# Fitting a helical minibinder to a polyketide cyclase

This site on a polyketide cyclase from Lentzea poses a problem of mixed chemistry. A helix and a nearby strand present aromatic and aliphatic side chains, with charged groups and loop backbone around them. A binder has to cover the greasy surface without stripping water from polar groups that it cannot pair.

The target sequence: MDVTTLALTVELEVAAPADEVFDAVSDPTRVPAWSPECVHVEWTDGAAAAVPGARFSARNRAGEWEWEVMCEVVEVRKPRTFSWVVLGLHDPSLPSSTWRYELTDRPGGGTLITQTFRHGAGGSHLVTAMRTEPEHADALYEFRRGVLLHNITTTMRATATELGWLRE

The starting binder, 79 residues long: SIFELFSAYLSALIKESESIKDEEDAKMLLEMLKEMLEAFKRMLKNSKDPEVKKILKKLIELAEKLIEKIEKKEKEFEQ

The two are predicted to dock like this:
């Protein structure tokens, strides 16, 4: 199974204007409040805000397993686009994934949130696991895809719920 | 081991299922669990190690029981 085929798109329509939605989704340090997996995010290397080139670390947990990834912001175009990459484990110049929010205006002042994930050519813990357990590689791919889909969907809905963006 | 990781994700989903607030929460959990179940079944089919097969059978049983529990909760929200 080729990890570069691993891609997800999740959409959620919310009853908040794009500027408000953008301010929330473009702050990765808020993700631990909503994510089932991410437990800590902090800006690194002197960064303090979401600008292209700013790096942040993300620490994730599943049971007793913890791991860290380094991320870099690649596009910030308020109130439309926020995108970052996860740096490759062995080569920071070769991203392991690309994450993107796109915000589209909707009638009545609402916003359509579109989040995309795409695994790149860079090394990730998934790639390491698939190489370590080759007889289970296809199943590991599908397992991680399911986890990613759940994490993205849950984080988006939890964010919208906490901030009061969902219509009754 | 990789199976300890699978067990950790199932445990996390069990905790998450205790916080289901509406029909959509239930559907999201069911979608993930059904993907996990298919992955476990595929691993079971491909495994030749009896100890790995035992572990996978237990993971499948737990996932199926959790799916059943969540499906019952989903029906309750249809009231």
């Amino acid at each position: 199974m080729d990890v570069t085929t691993l891609a997800l798109t999740v959409e959620l329509e919310v009853a908040a204007p794009a500027d408000e939605v953008f301010d929330a989704v473009s702050d990765p340090t808020r993700v631990p409040a909503w994510s089932p997996e991410c437990v800590h995010v902090e800006w690194t290397d002197g960064a303090a805000a979401a600008v292209p080139g700013a790096r942040f670390s993300a620490r994730n947990r599943a049971g007793e397993w913890e791991w860290e990834v380094m991320c870099e912001v690649v596009e910030v175009r308020k109130p439309r686009t926020f995108s970052w990459v996860v740096l490759g484990l062995h080569d920071p110049s070769l991203p392991s994934s690309t994450w993107r929010y796109e915000l589209t205006d909707r009638p009545g002042g609402g916003t359509l949130i579109t989040q995309t994930f795409r695994h790149g050519a860079g090394g990730s813990h998934l790639v390491t696991a698939m190489r370590t357990e080759p007889e289970h590689a296809d199943a590991l791919y599908e397992f991680r895809r399911g986890v990613l889909l759940h994490n993205i969907t849950t984080t988006m809905r939890a964010t919208a719920t906490e901030l009061g963006w969902l219509r009754e | 081991s990789i199976f300890e990781l699978f067990s950790a994700y199932l445990s996390a989903l069990i905790k998450e299922s205790e916080s289901i607030k509406d029909e959509e929460d239930a559907k999201m959990l069911l979608e993930m669990l059904k993907e996990m179940l298919e992955a476990f079944k595929r691993m079971l089919k491909n495994s030749k190690d009896p100890e790995v097969k035992k572990i996978l059978k237990k993971l499948i049983e737990l996932a199926e029981k959790l799916i059943e529990k969540i499906e019952k909760k989903e029906k309750e929200f249809e009231q």

The binder meets the site with its first two helices. Each mutant is made from the best design so far, the incumbent, and compared with it. Nothing here has been measured: the structures and all effects on binding are a model's predictions.

## Polar contacts along both helices

The first mutation is Tyr9 to Gln, in the binder's first helix. The tyrosine hydrogen-bonds to target Glu37 and lies against target Ala62, Phe143 and Val147. The predicted consequence is that binding holds, and the starting design stays. Gln9 keeps only the Phe143 and Val147 contacts, which suggests that the ring and its hydrogen bond bring little net benefit.

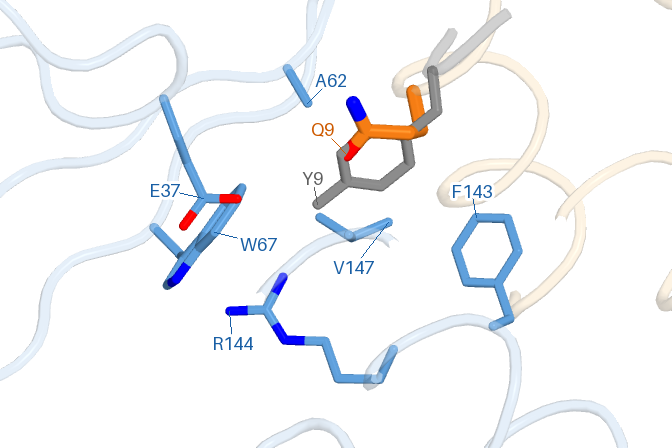
Binder Tyr9 (gray) to Gln (orange), with target residues in blue, including Glu37, Ala62, Phe143 and Val147. The close-ups each come from a single predicted structure, whose polar contacts are dashed; some don't hold up in repeat predictions, and the text doesn't count them.

Next, Glu16 to Leu is paired with Arg42 to Met. Binder Glu16 hydrogen-bonds to target His150, while Arg42, on the second helix, only grazes target Asp138 and Glu142. Following these mutations, predicted binding is sharply reduced, and the pair is dropped. The mutant cannot be placed reliably on the target. Depriving His150 of a polar partner is a plausible cause, but neither mutation is tested alone.

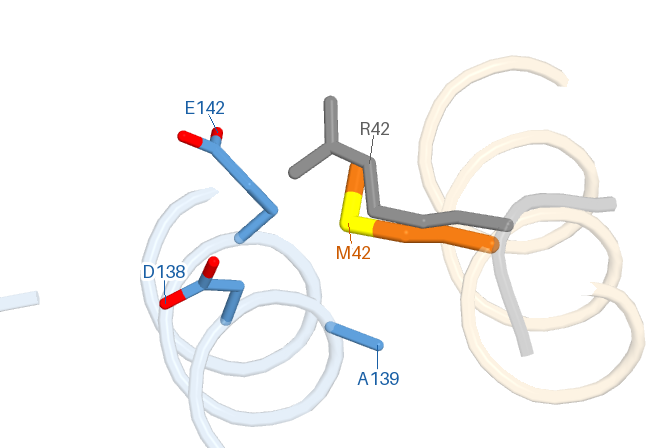
Binder Arg42 to Met, beside target Asp138, Ala139 and Glu142.

Tyr9 to Pro comes with Glu24 to Gly, replacing the tyrosine that spans target Glu37 and Phe143 and a second-helix glutamate that rests against target Arg157. Owing to these changes, the modelled interaction is severely undermined, and the incumbent stays. No dependable bound arrangement emerges. Since glutamine is tolerated at position 9, I suspect the backbone: proline removes a helical hydrogen bond and glycine favors fraying, so either could be responsible.

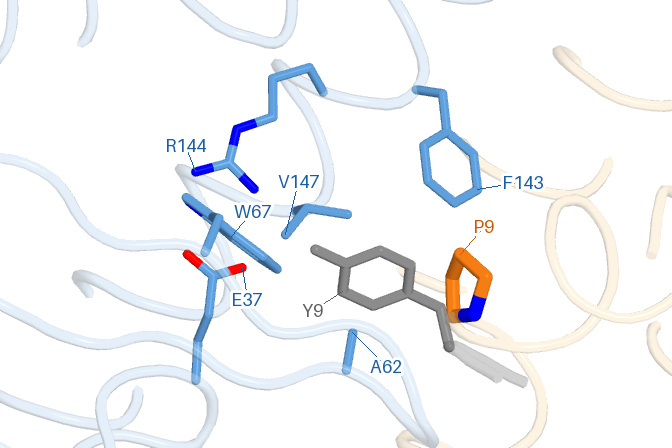
Binder Tyr9 to Pro, laid onto the earlier design's pose, near target Glu37, Ala62, Phe143 and Val147.

## The second helix against His150

Met32 to Leu alters a residue in the binder's second helix that touches target Val147 and His150. The mutation appears to improve predicted binding greatly, and this mutant becomes the incumbent. Leu32 keeps both contacts and adds target Gly146. A glycine leaves a shallow hollow on a helix, and leucine, branched and less flexible than methionine, may fill it at a smaller entropic cost.

Contacts shift elsewhere too. Binder Ile2 gains contact with target Glu133 and His136, including a backbone hydrogen bond to Glu133, while the losses include the salt bridge from binder Glu35 to target Arg145. The whole binder may be settling a little differently.

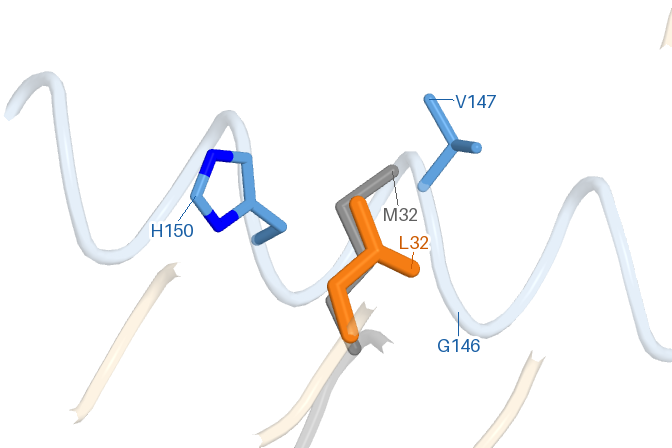
Binder Met32 to Leu, with target Gly146, Val147 and His150.

## The Gly63 loop and the surface around Phe143

Ala8 to Val changes a first-helix residue that leans on target Trp65 and shares a backbone-to-backbone hydrogen bond with target Gly63. After this mutation, the binder is predicted to hold the target far more loosely than the incumbent does, so alanine stays. There is no trustworthy complex to inspect. Valine branches at its beta carbon, which suits a helix poorly and could crowd the spot where the two backbones meet.

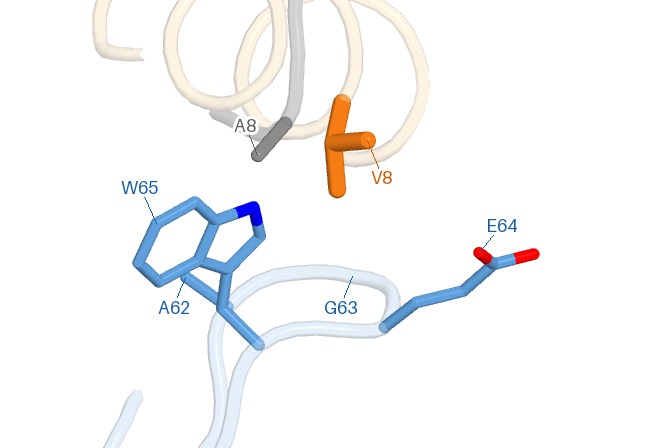
Binder Ala8 to Val, next to target Ala62, Gly63, Glu64 and Trp65.

Ser1 to Tyr and Phe6 to Trp are made together. Ser1, at the binder's tip, just brushes target Glu133, and Phe6 sits against target Phe143. The computed consequence is that binding worsens greatly, and both are discarded. The model finds no convincing placement for this mutant. An indole may be too large for the space beside Phe143, although the new tyrosine could also be at fault.

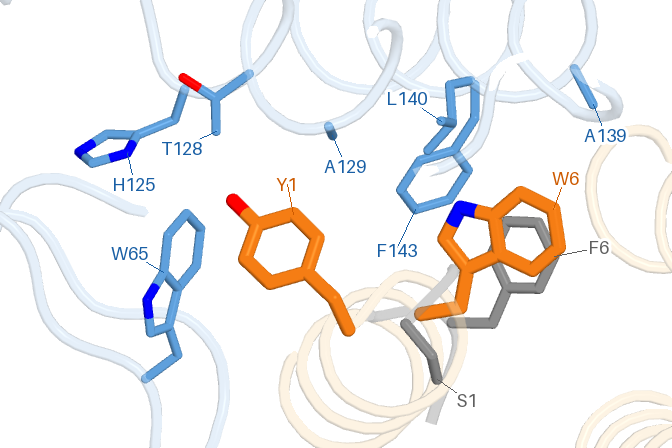
Binder Phe6 to Trp and Ser1 to Tyr, with target residues including Trp65, Leu140 and Phe143.

Another mutant combines Ala8 to Asn with Ala39 to Ile. Binder Ala8 meets target Gly63 and Trp65, whereas Ala39, on the second helix, has no consistent partner in the incumbent. Following the two mutations, predicted binding is enhanced, and both are carried forward.

Asn8 preserves the alanine's contacts, nestles against Gly63 and adds a hydrogen bond to the backbone of target Glu64. Unlike valine, it branches farther out and offers an amide to the loop, which may explain why it fits. Ile39 reaches target Glu142 and Phe143, apparently filling space that alanine leaves open. Nearby, binder Phe40 regains contact with Phe143, and binder Arg42 forms a salt bridge with Glu142. The credit cannot be divided between the mutations.

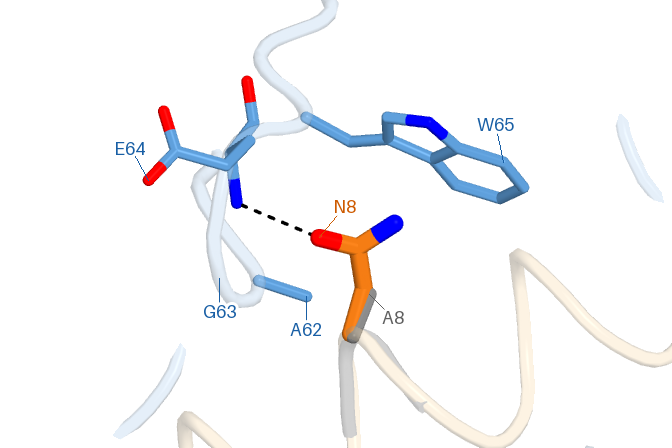
Binder Ala8 to Asn, beside target Ala62, Gly63, Glu64 and Trp65.

## The first helix and the outlying third

Ile2 to Ala trims a binder residue that touches target Glu133, His136 and Leu140 and makes a backbone hydrogen bond to Glu133. The modelled interaction is undisturbed by the trimming, and the incumbent keeps Ile2. Ala2 retains the hydrogen bond and still meets His136 and Leu140, which binder Phe3 and Phe6, respectively, now touch as well. These neighbors probably compensate for the missing carbons.

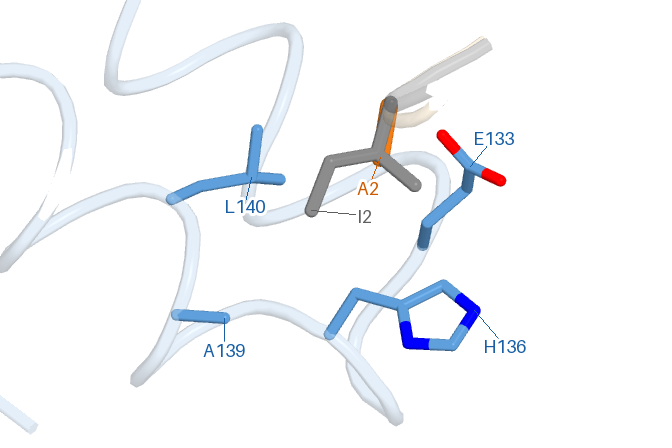
Binder Ile2 to Ala, among target Glu133, His136, Ala139 and Leu140.

Leu5 to Ile is coupled with Ser11 to Lys, both in the first helix. The leucine contacts target Trp65 and Phe143, and the serine scarcely reaches target Gly63. The pair appears to have no effect on predicted binding and is not kept. Ile5 meets the same two rings, and Lys11 makes a salt bridge with target Glu64. That bridge may only repay the cost of ordering and partly desolvating a lysine.

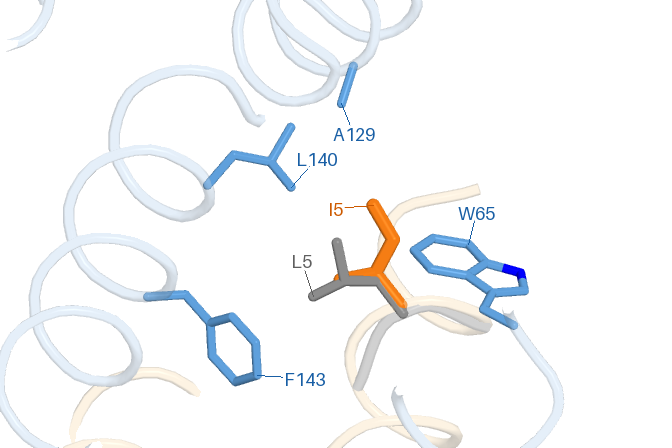
Binder Leu5 to Ile, with target Trp65, Ala129, Leu140 and Phe143.

Leu62 to Ile lies in the binder's third helix, where the leucine makes no persistent contact with the target. After the swap, the binder is expected to hold on about as tightly as the incumbent, which stays. Isoleucine also remains clear of the target, as fits a neutral result, though binder Met28 picks up a contact with target Thr154.

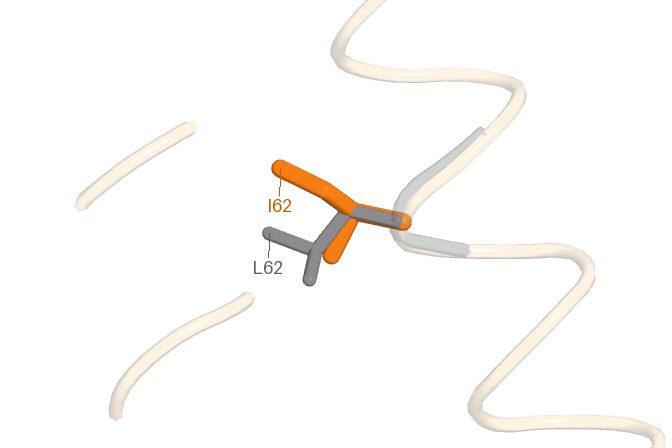
Binder Leu62 to Ile, with no target residue near enough to be drawn.

Leu5 to Ile is then made alone, again replacing the leucine against target Trp65 and Phe143. Here the prediction is that binding holds, and leucine is retained. Ile5 touches both rings, while binder Glu4 slips away from Trp65. Either aliphatic shape seems adequate for this aromatic surface.

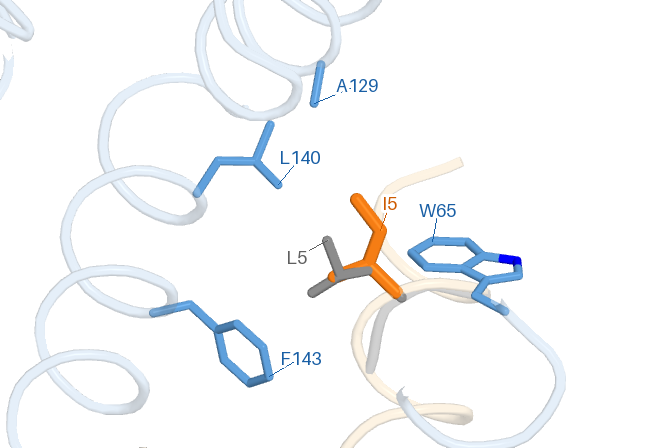
Binder Leu5 to Ile, facing target Trp65, Ala129, Leu140 and Phe143.

Ser11 to Lys returns with Glu71 to Lys. Binder Ser11 skims target Gly63, and Glu71, in the third helix, has no regular target partner. Following these mutations, computed binding is essentially unaltered, and neither is adopted. Lys11 again pairs with target Glu64, and Lys71 stays off the interface. The bridge has now formed in two mutants without an evident gain, so it is probably worth little.

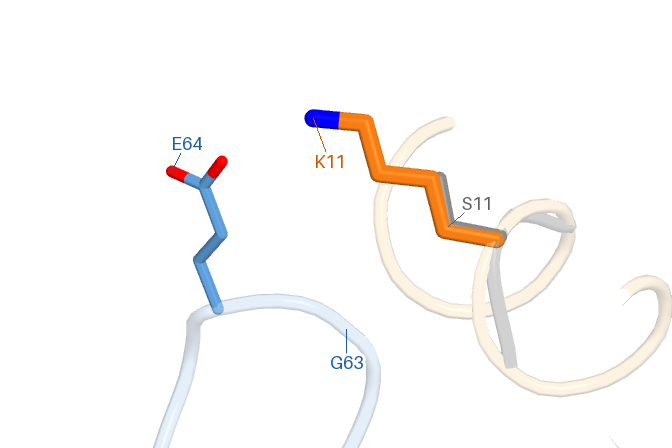
Binder Ser11 to Lys, near target Gly63 and Glu64.

Glu4 to Phe replaces a first-helix glutamate lying against target Trp65. The predicted interaction is undisturbed by the exchange, and Glu4 stays. Phe4 also lies against Trp65, while binder Phe40 loses touch with target Phe143. A ring at this position may remain too exposed to add much burial.

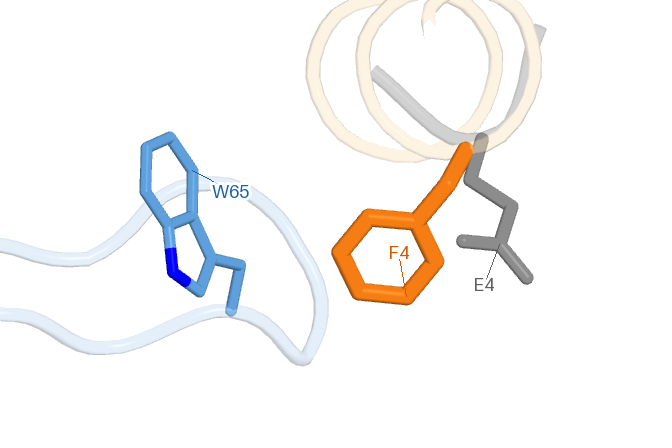
Binder Glu4 to Phe, against target Trp65.

## Around Phe143 and Val147

Tyr9 to Gln is now made in the current incumbent, where the tyrosine hydrogen-bonds to target Glu37 and Arg144 and contacts target Ala62, Phe143 and Val147. The mutation appears to leave predicted binding unchanged and is not taken up. Gln9 again keeps just Phe143 and Val147, and binder Glu4 and Phe40 lose their contacts with target Trp65 and Phe143, respectively. Partial cover of this nonpolar patch seems to suffice.

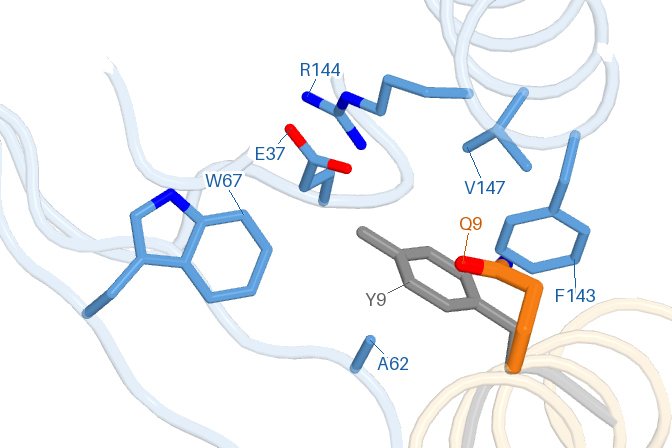
Binder Tyr9 to Gln, with target residues including Glu37, Phe143, Arg144 and Val147.

Met36 to Glu and Ile39 to Phe fall on successive turns of the binder's second helix. Both old residues touch target Phe143, and Ile39 also touches target Glu142. After these mutations, the binder is predicted to hold on far more loosely than the incumbent, and they are dropped.

Glu36 lies against Phe143, and Phe39 meets that ring and target Ala139. Binder Met28, Leu32 and Met43 lose contact with target Thr153, Val147 and His136, respectively. Burying a carboxylate against a nonpolar ring is costly, and the bulkier Phe39 could lever the helix away. Either effect, or both, might explain the loss.

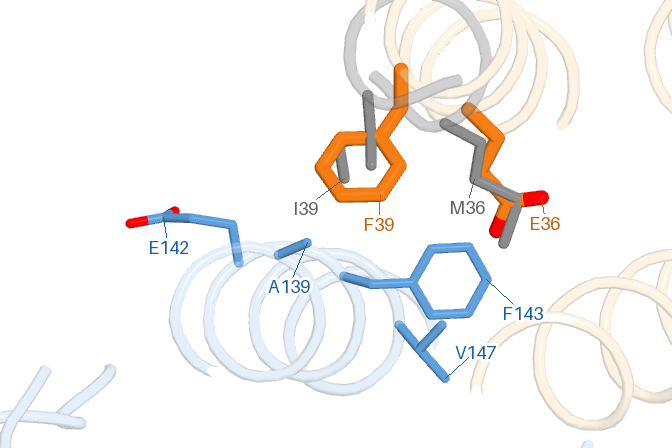
Binder Ile39 to Phe and Met36 to Glu, with target Ala139, Glu142, Phe143 and Val147.

Tyr9 to Phe removes the hydroxyl from the binder residue that hydrogen-bonds to target Glu37 and Arg144. The modelled consequence is that binding holds, so the incumbent stands. Phe9 loses those bonds but keeps target Ala62, Phe143 and Val147. As with glutamine, water presumably serves the charged target groups about as well as the hydroxyl does.

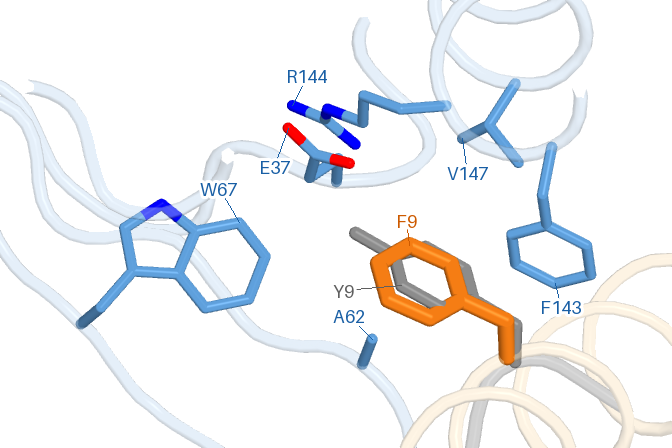
Binder Tyr9 to Phe, among target residues including Glu37, Ala62, Phe143, Arg144 and Val147.

## The whole interface

The best design carries Met32 to Leu, Ala8 to Asn and Ala39 to Ile, and is predicted to bind far better than the starting one.

Its sequence: SIFELFSNYLSALIKESESIKDEEDAKMLLELLKEMLEIFKRMLKNSKDPEVKKILKKLIELAEKLIEKIEKKEKEFEQ

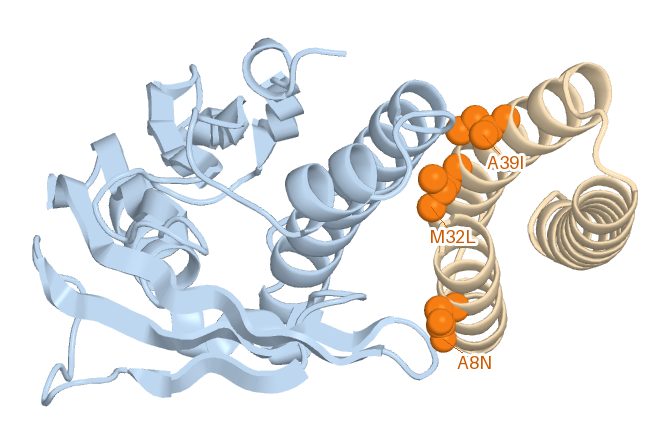
The final complex, with the target pale blue, the binder pale orange and the side chains that differ from the start as orange spheres.

The predictions favor closely fitted nonpolar cover along the target helix. Leucine at binder position 32, against target Gly146, Val147 and His150, is the one gain traced to a single mutation. Binder Leu5, Phe6, Tyr9, Met36, Ile39 and Phe40 surround target Phe143. Ile39 is favored jointly with binder Asn8, which hydrogen-bonds to the backbone of the target's Gly63 loop. At the margins, binder Glu16, Asp22 and Arg42 supply polar partners for target His150, Arg157 and Glu142, respectively, though their separate worth is untested.

The model allows latitude elsewhere on the binder: alanine at 2, phenylalanine at 4, isoleucine at 5, glutamine or phenylalanine at 9 and lysine at 11 are all tolerated without gain. It strongly disfavors valine at 8. Paired mutations argue, less specifically, against proline or glycine in the contact helices, against a charge or larger rings beside target Phe143, and against making binder Glu16 and Arg42 both hydrophobic.